The site on this target, a syntaxin N-terminal domain-containing protein from Pentapetalae, is a long helical surface where hydrophobic side chains alternate with polar and charged ones. A binder has to cover the greasy patches without cutting the polar groups beside them off from water or a hydrogen-bonding partner. Every structure and binding outcome here comes from computation, not experiment.

Target sequence: MSFQDPGRSSGPRRGNVNGKQDPTQAMASGIFQINTAVSTFQRLVNTLGTPKDTPELRDKLHKTRLHIGQLVKDTSAKLKQASETDH

Starting design, an 88-residue minibinder with three helices: MEVDDFKKALEAVLEKLSKEDAEDILEITEEAIRGLRDAISGLEEEEEGDSDPNDPDDDELKEFIAFLEAIEAFLEAFHAKLIEKANR

Co-folded model of the target and the binder:
Amino acid sequence: MSFQDPGRSSGPRRGNVNGKQDPTQAMASGIFQINTAVSTFQRLVNTLGTPKDTPELRDKLHKTRLHIGQLVKDTSAKLKQASETDH
Amino acid sequence: MEVDDFKKALEAVLEKLSKEDAEDILEITEEAIRGLRDAISGLEEEEEGDSDPNDPDDDELKEFIAFLEAIEAFLEAFHAKLIEKANR
Repeated sequence: MSFQDPGRSSGPRRGNVNGKQDPTQAMASGIFQINTAVSTFQRLVNTLGTPKDTPELRDKLHKTRLHIGQLVKDTSAKLKQASETDH
Repeated sequence: MEVDDFKKALEAVLEKLSKEDAEDILEITEEAIRGLRDAISGLEEEEEGDSDPNDPDDDELKEFIAFLEAIEAFLEAFHAKLIEKANR
């Protein structure tokens, strides 16, 4: 009772409705995804020269490297959009 | 290039973070710094060791390591700013 949220009963969280993400969420998600992809890349590199070193592995290595670059670009765009707001 | 845009975007959001938000980002940033350091160290060992003559990506790997180093260095500076914001 003493903790009613009249603003919440009117709809979803405001940070989610403007076609942009919550800046904190976007930052955390972007950094986490970059770190996860870098860890994957390192694991693939460590597999080179072993019996599991296949053309498919080397293709995935190449794609993961490009993916990390894209994650940085995507995160930058999301944060820039979130920081600019509607004016 | 891409790192510069990333730096500017992170710094712009940092200015808008509350103290509590900065604390939430700290742990993730610390994990990312650690992961980047580990990845860079491992990649440098592969690049500095006897080159794999069957790896046509030596130049691309070197450039990618430099890219990761730039991100890691920025995240360390960003982490320091996060600590200042979380502490007042």

Each round makes one or more mutations in the template, meaning the best design so far, and is judged against it. Mutations are always in the binder.

In round 1, E31->V makes predicted binding no different. This helix 2 position only grazes target N35, whether it holds glutamate or valine. The binder's E2 loses its salt bridge to target K73 and its E46 leaves target V45, at no evident net cost. The template keeps E31.

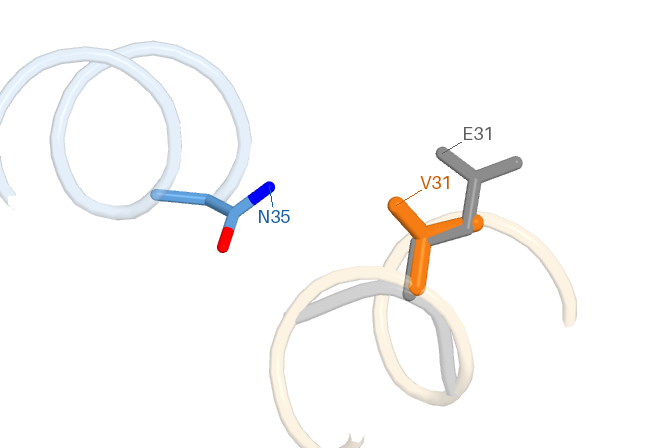
E31->V beside target N35, with the old side chain in gray, the new one in orange and target residues in blue. Here and below, any dashes link polar atoms that lie close in one sampled model; the text follows the consensus of the predictions, so the two can differ.

Once A39->I is made in round 2, the binder is expected to bind more loosely. The helix 2 alanine rests against target Q42, but the isoleucine variant cannot be placed on the target with confidence, so its contacts are unknown. A bulky, branched hydrophobe may be too much for this spot beside a polar amide. The mutation is dropped.

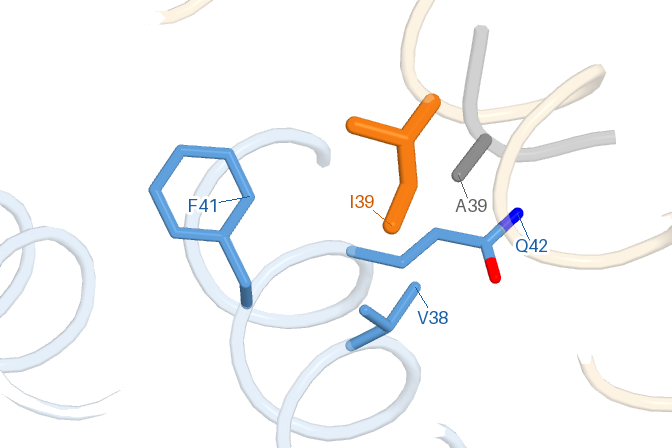
A39->I with target V38, F41 and Q42.

Round 3 tries I28->V, which on this prediction would leave binding unchanged. The isoleucine, in helix 2, lies against target A28, I31 and F32. Valine, a carbon shorter, gives up A28 but still reaches the two larger hydrophobes, which may be enough. The template keeps I28.

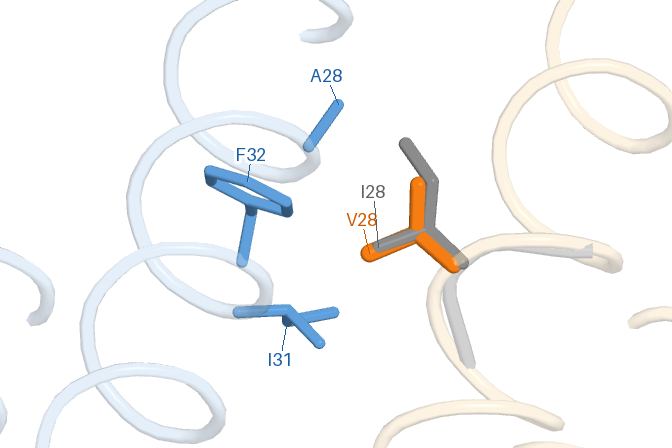
I28->V with target A28, I31 and F32.

With D38->E in place in round 4, the binder matches the template in predicted binding. Both versions of this helix 2 residue form a hydrogen bond to target Q42 through their backbone. Lengthening the side chain at the same charge has little reason to affect such a bond. D38 stays.

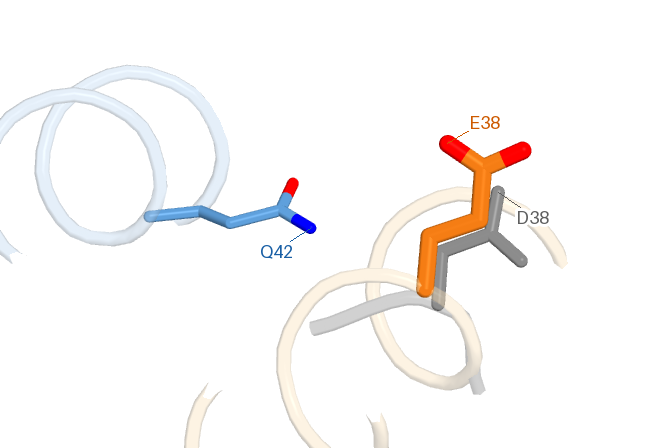
D38->E beside target Q42.

The round 5 variant, E31->R with E60->D, should bind about as well as the template. The arginine skims target N35 just as glutamate and valine do, so position 31 seems peripheral. In helix 3, the shorter aspartate preserves the salt bridge to target R65 and also packs against it, suggesting that either acid can serve. Neither mutation is kept.

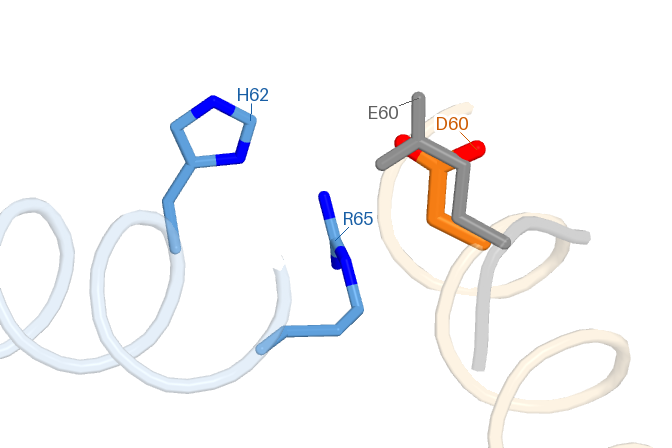
E60->D with target H62 and R65.

Round 6 brings F64->L, and the predicted effect on binding is strongly unfavorable. The helix 3 phenylalanine sits among target F41, R65 and I68, where a flat ring can meet another aromatic, the long arginine side chain and an aliphatic group together. No reliable pose emerges with leucine. Hydrophobicity alone appears insufficient, and the ring's size and shape probably matter. F64 stays.

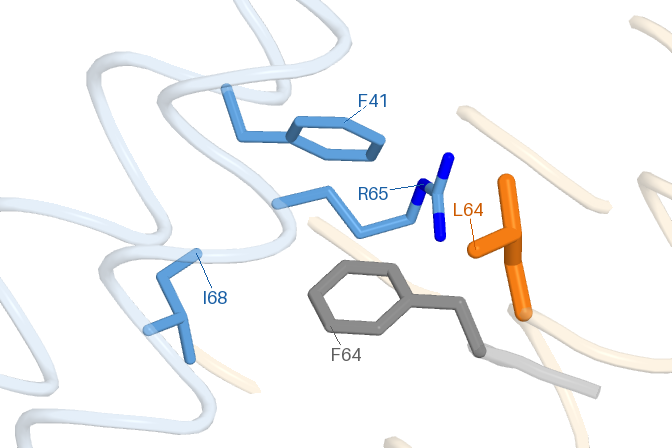
F64->L, with the variant laid onto the earlier design's pose, beside target F41, R65 and I68.

In round 7, A39->S makes predicted binding stronger. Alanine packs only against target Q42, while serine also reaches target V38. New packing appears between binder L43 and target Q42, binder L68 and target V38, and binder I71 and target V72. The binder's D38 loses its backbone hydrogen bond, and its F67 leaves target G69.

Serine makes no hydrogen bond to the target in the model, so the gain may come from a subtly better seating of the helices. Given the isoleucine result, this position seems to need a small residue. The variant becomes the template.

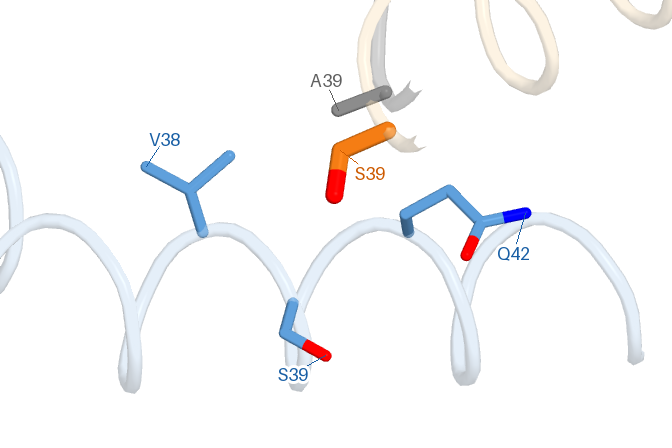
A39->S with target V38, S39 and Q42.

Once F6->V and T29->W are introduced in round 8, the binder is predicted to hold the target far more loosely. In the template, F6 in helix 1 lies against target I34, V72 and T75, while T29 in helix 2 just brushes target I31. The variant's placement is too uncertain to read contacts from. Valine could leave a hollow, or tryptophan could crowd the interface, but the two effects cannot be separated. Both are discarded.

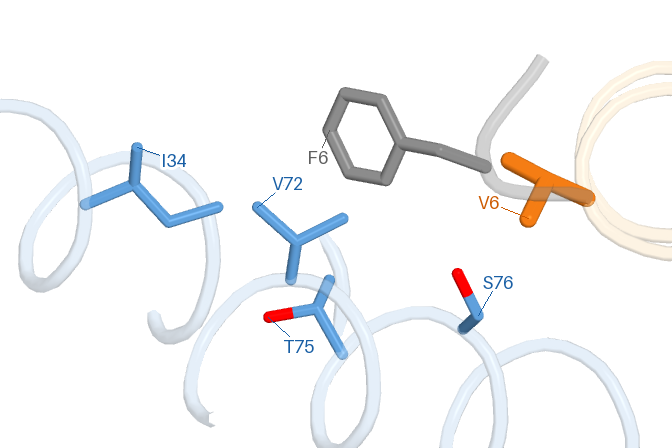
F6->V with target I34, V72, T75 and S76.

Round 9 makes F74->T, which on this prediction would strengthen binding. Neither side chain at this helix 3 position has a lasting contact with the target. Neighboring binder L75 gains packing on target I31, while binder L17 and D21 lose hold of target T24, including D21's hydrogen bond. Removing the ring may let the helices settle differently, though the contacts do not really explain the gain. T74 joins the template.

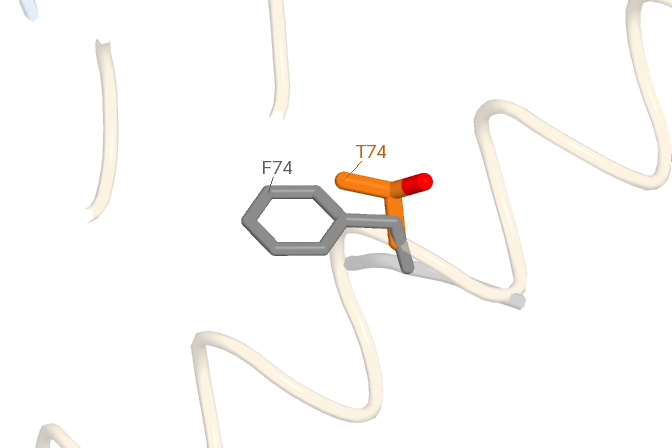
F74->T, with no target residue close enough to be drawn.

With L17->F and F64->Y in place in round 10, the binder underperforms the template in predicted binding. In the loop after helix 1, leucine lightly touches target T24 and M27, whereas phenylalanine packs against both and against target P23. Tyrosine keeps the contacts with target F41, R65 and I68 and adds a hydrogen bond to the R65 backbone. However, binder V13 loses target M27 and binder F67 loses target V72. The larger side chains may gain contacts at their neighbors' expense, and neither is carried forward.

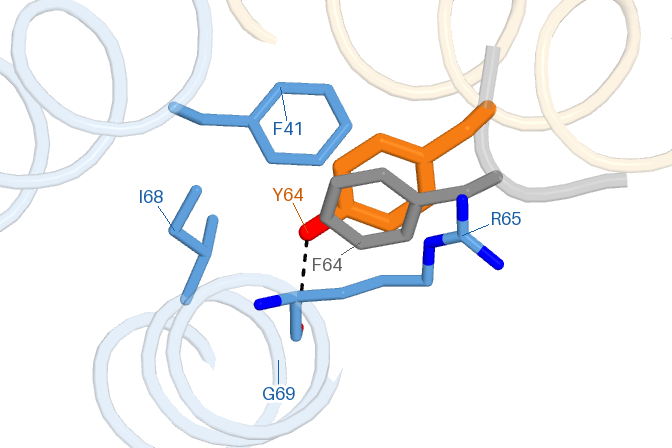
F64->Y with target F41, R65, I68 and G69.

The A9->V variant of round 11 should bind less tightly than the template. Alanine in helix 1 sits against target S76 and L79, and valine extends this to K80. Meanwhile, binder F6 loses both its packing on target I34 and its backbone hydrogen bond to target S76, and binder I25 leaves target A28. Valine may nudge helix 1 out of position on this partly polar patch. It is not kept.

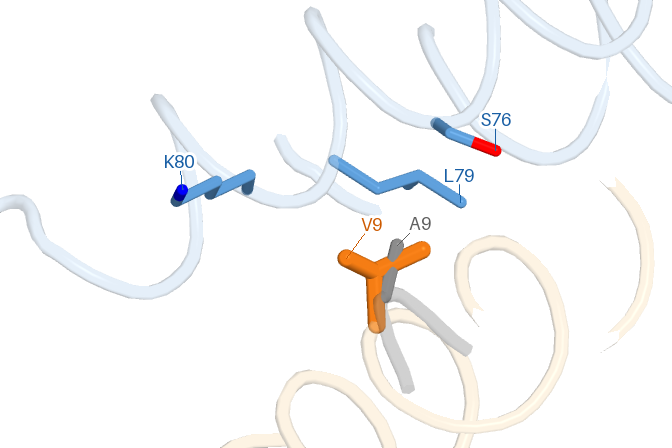
A9->V with target S76, L79 and K80.

For A12->F in round 12, the predicted effect on binding is markedly unfavorable. This helix 1 position is barely in reach of target S83, and the ring finds no additional partner. Again binder F6 loses target I34 and binder I25 loses target A28. A large hydrophobe on a polar rim has little to gain, but the contacts do not account for so large a drop. A12 stays.

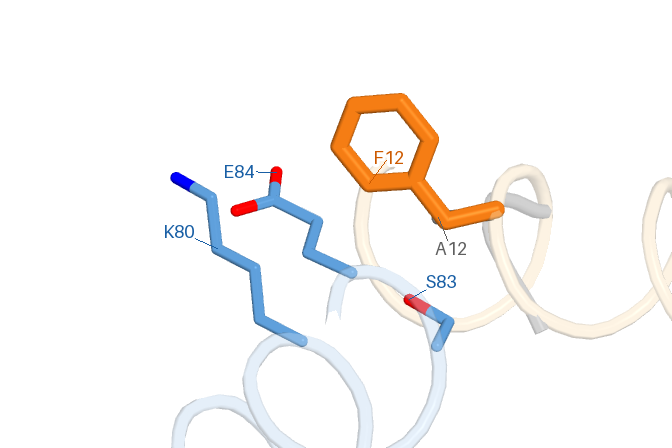
A12->F with target K80, S83 and E84.

In round 13, F6->L makes no real difference to modelled binding. Leucine falls short of target I34 but retains the packing on target V72 and T75 and the backbone hydrogen bond to target S76. Binder E46 picks up target N46, and binder F67 regains target G69. Position 6 thus seems not to need a ring, and losing I34 need not be costly in itself. The template keeps F6.

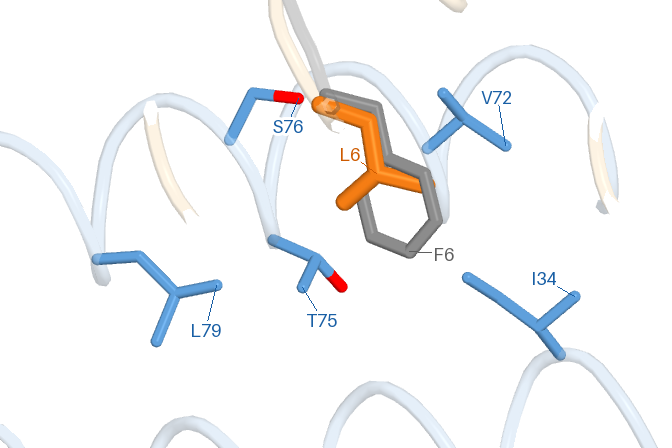
F6->L with target I34, V72, T75, S76 and L79.

Once L43->Y and L68->M are combined in round 14, the binder is expected to bind more loosely. L43 in helix 2 spans target F41, Q42 and V45, but tyrosine keeps only V45. In helix 3, methionine trades leucine's contact with target V38 for one with target F41. Binder L75 also loses target I31, although binder L17 and D21 recover target T24. The leucines probably fit this hydrophobic stretch better, though either mutation could be responsible. Both are dropped.

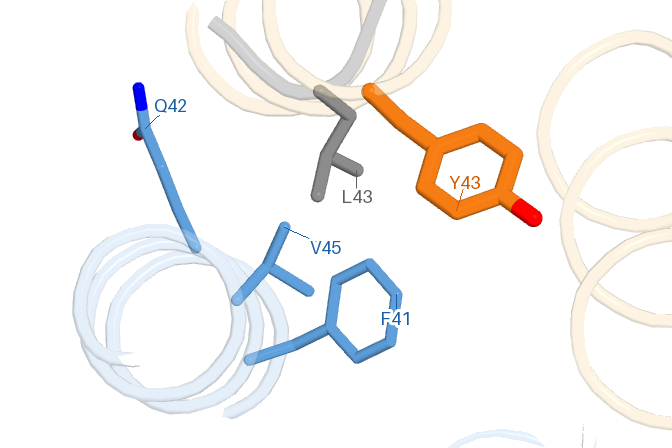
L43->Y with target F41, Q42 and V45.

Round 15 pairs A9->E with E46->Y, which on this prediction would make binding stronger. Glutamate keeps alanine's contacts with target S76 and L79 and adds K80. Its charge suits a lysine neighbor, although the model shows packing rather than a salt bridge. In helix 2, tyrosine extends position 46 from target V45 to target L48, a hydrophobic pair that plausibly suits a ring better than a carboxylate. The gain cannot be assigned to either alone, and both enter the template.

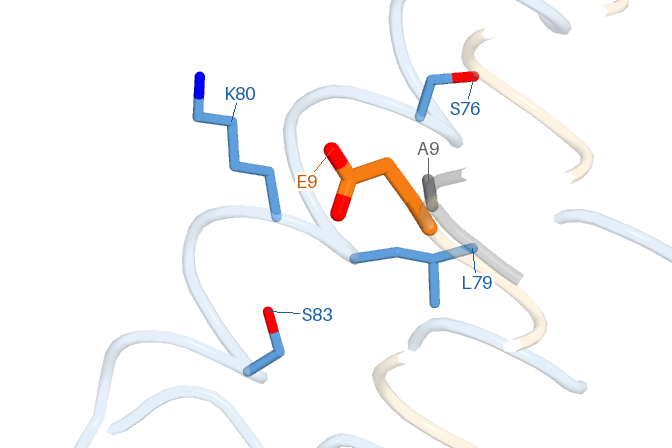
A9->E with target S76, L79, K80 and S83.

With D21->Q and F64->Y in place in round 16, the binder falls behind the template in predicted binding. Glutamine in helix 2 turns a glancing contact with target T24 into packing. Tyrosine again keeps the ring's contacts and bonds to the backbone of target R65, while binder F67 and I71 both lose target V72. Both tyrosine variants fare worse and part F67 from V72, which casts suspicion on the hydroxyl, although it is never tested alone. The template is unchanged.

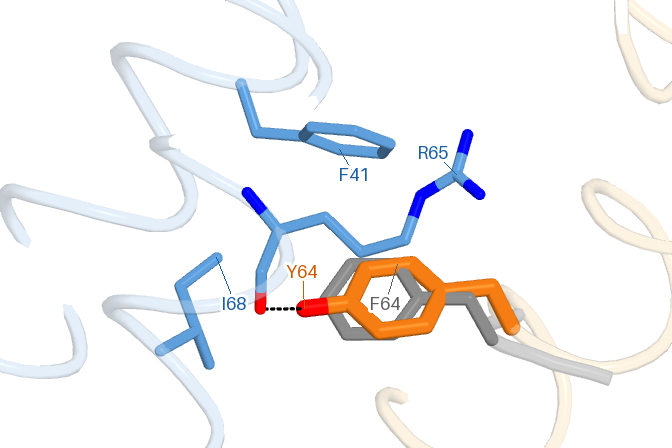
F64->Y with target F41, R65 and I68.

The E9->T variant of round 17 should bind about as well as the template. Threonine meets the same target residues, S76, L79 and K80, and binder D21 regains packing on target T24. A negative charge therefore seems unnecessary here. Threonine is branched like valine, so polarity may be what separates their outcomes, though they are tested in different templates. E9 stays.

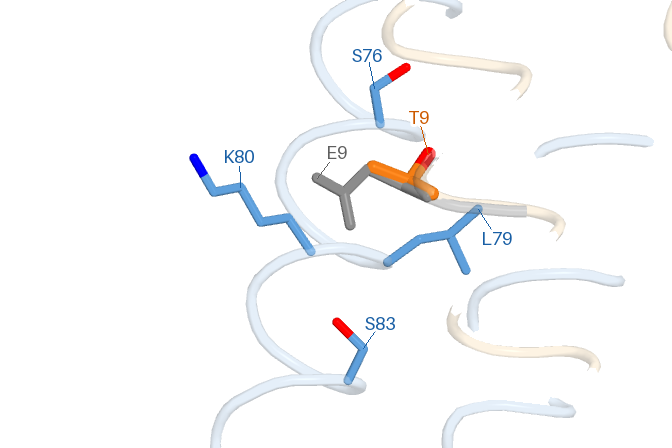
E9->T with target S76, L79, K80 and S83.

Round 18 tests V13->T, and the predicted effect on binding is neutral. This helix 1 position packs against target P23, M27 and L79 with either residue, and binder D21 again picks up target T24. Threonine has nearly the shape of valine, which may count for more here than the added hydroxyl. V13 stays.

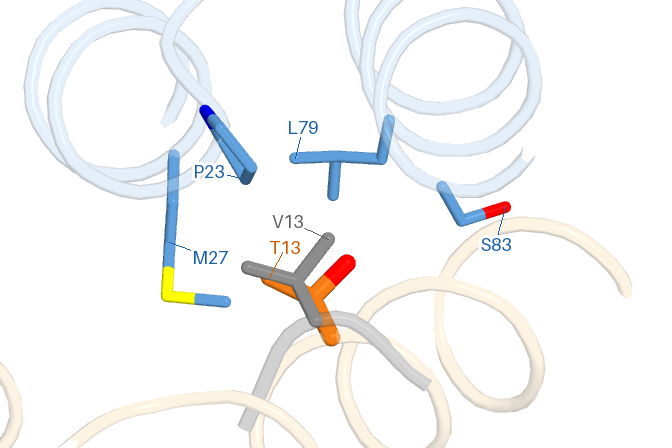
V13->T with target P23, M27, L79 and S83.

The best design overall is the template from round 15, carrying A9->E, A39->S, E46->Y and F74->T. Its modelled interface is confident, and it is predicted to bind far better than the starting design.

Final sequence: MEVDDFKKELEAVLEKLSKEDAEDILEITEEAIRGLRDSISGLEEYEEGDSDPNDPDDDELKEFIAFLEAIEATLEAFHAKLIEKANR

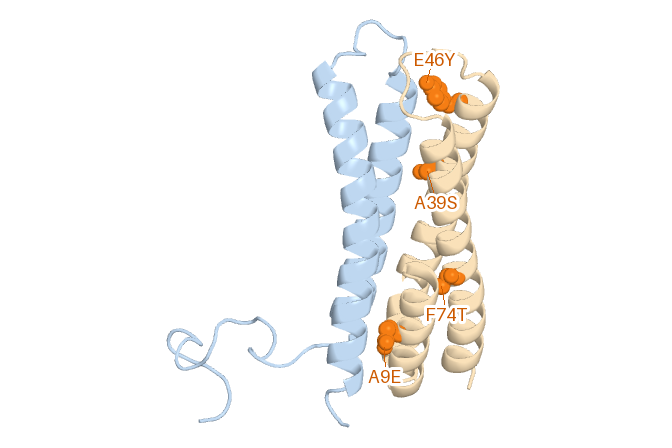
The whole final complex, with the target in pale blue, the binder in pale orange and the side chains that differ from the start as orange spheres.

For this target, the predictions favor a long hydrophobic face with polar edges. The clearest preference is for phenylalanine at binder position 64, against target F41, R65 and I68, flanked by binder L43 and L68 on the target's V38 to V45 stretch. Binder position 6 takes phenylalanine or leucine against target V72 and T75, and position 28 takes isoleucine or valine by target I31. Binder L10, V13, I25 and F78 surround target M27, with threonine tolerated at 13.

Binder position 39, by target V38 and Q42, favors a small side chain, with serine the best tried. Glutamate or threonine suits binder position 9 near target K80, in designs that also have tyrosine at 46 covering target V45 and L48. Either acid at binder position 60 pairs with target R65, and the final model also has salt bridges from binder E2 to target K73 and binder D55 to target R58. Away from the contacts, threonine is preferred to phenylalanine at binder position 74.

The predictions argue against bulky hydrophobes at binder positions 12 and 39, valine at 9, leucine at 64 and, less certainly, tyrosine at 64. They also discourage judging a mutation by its own new contacts, since these can come with losses elsewhere along the helices.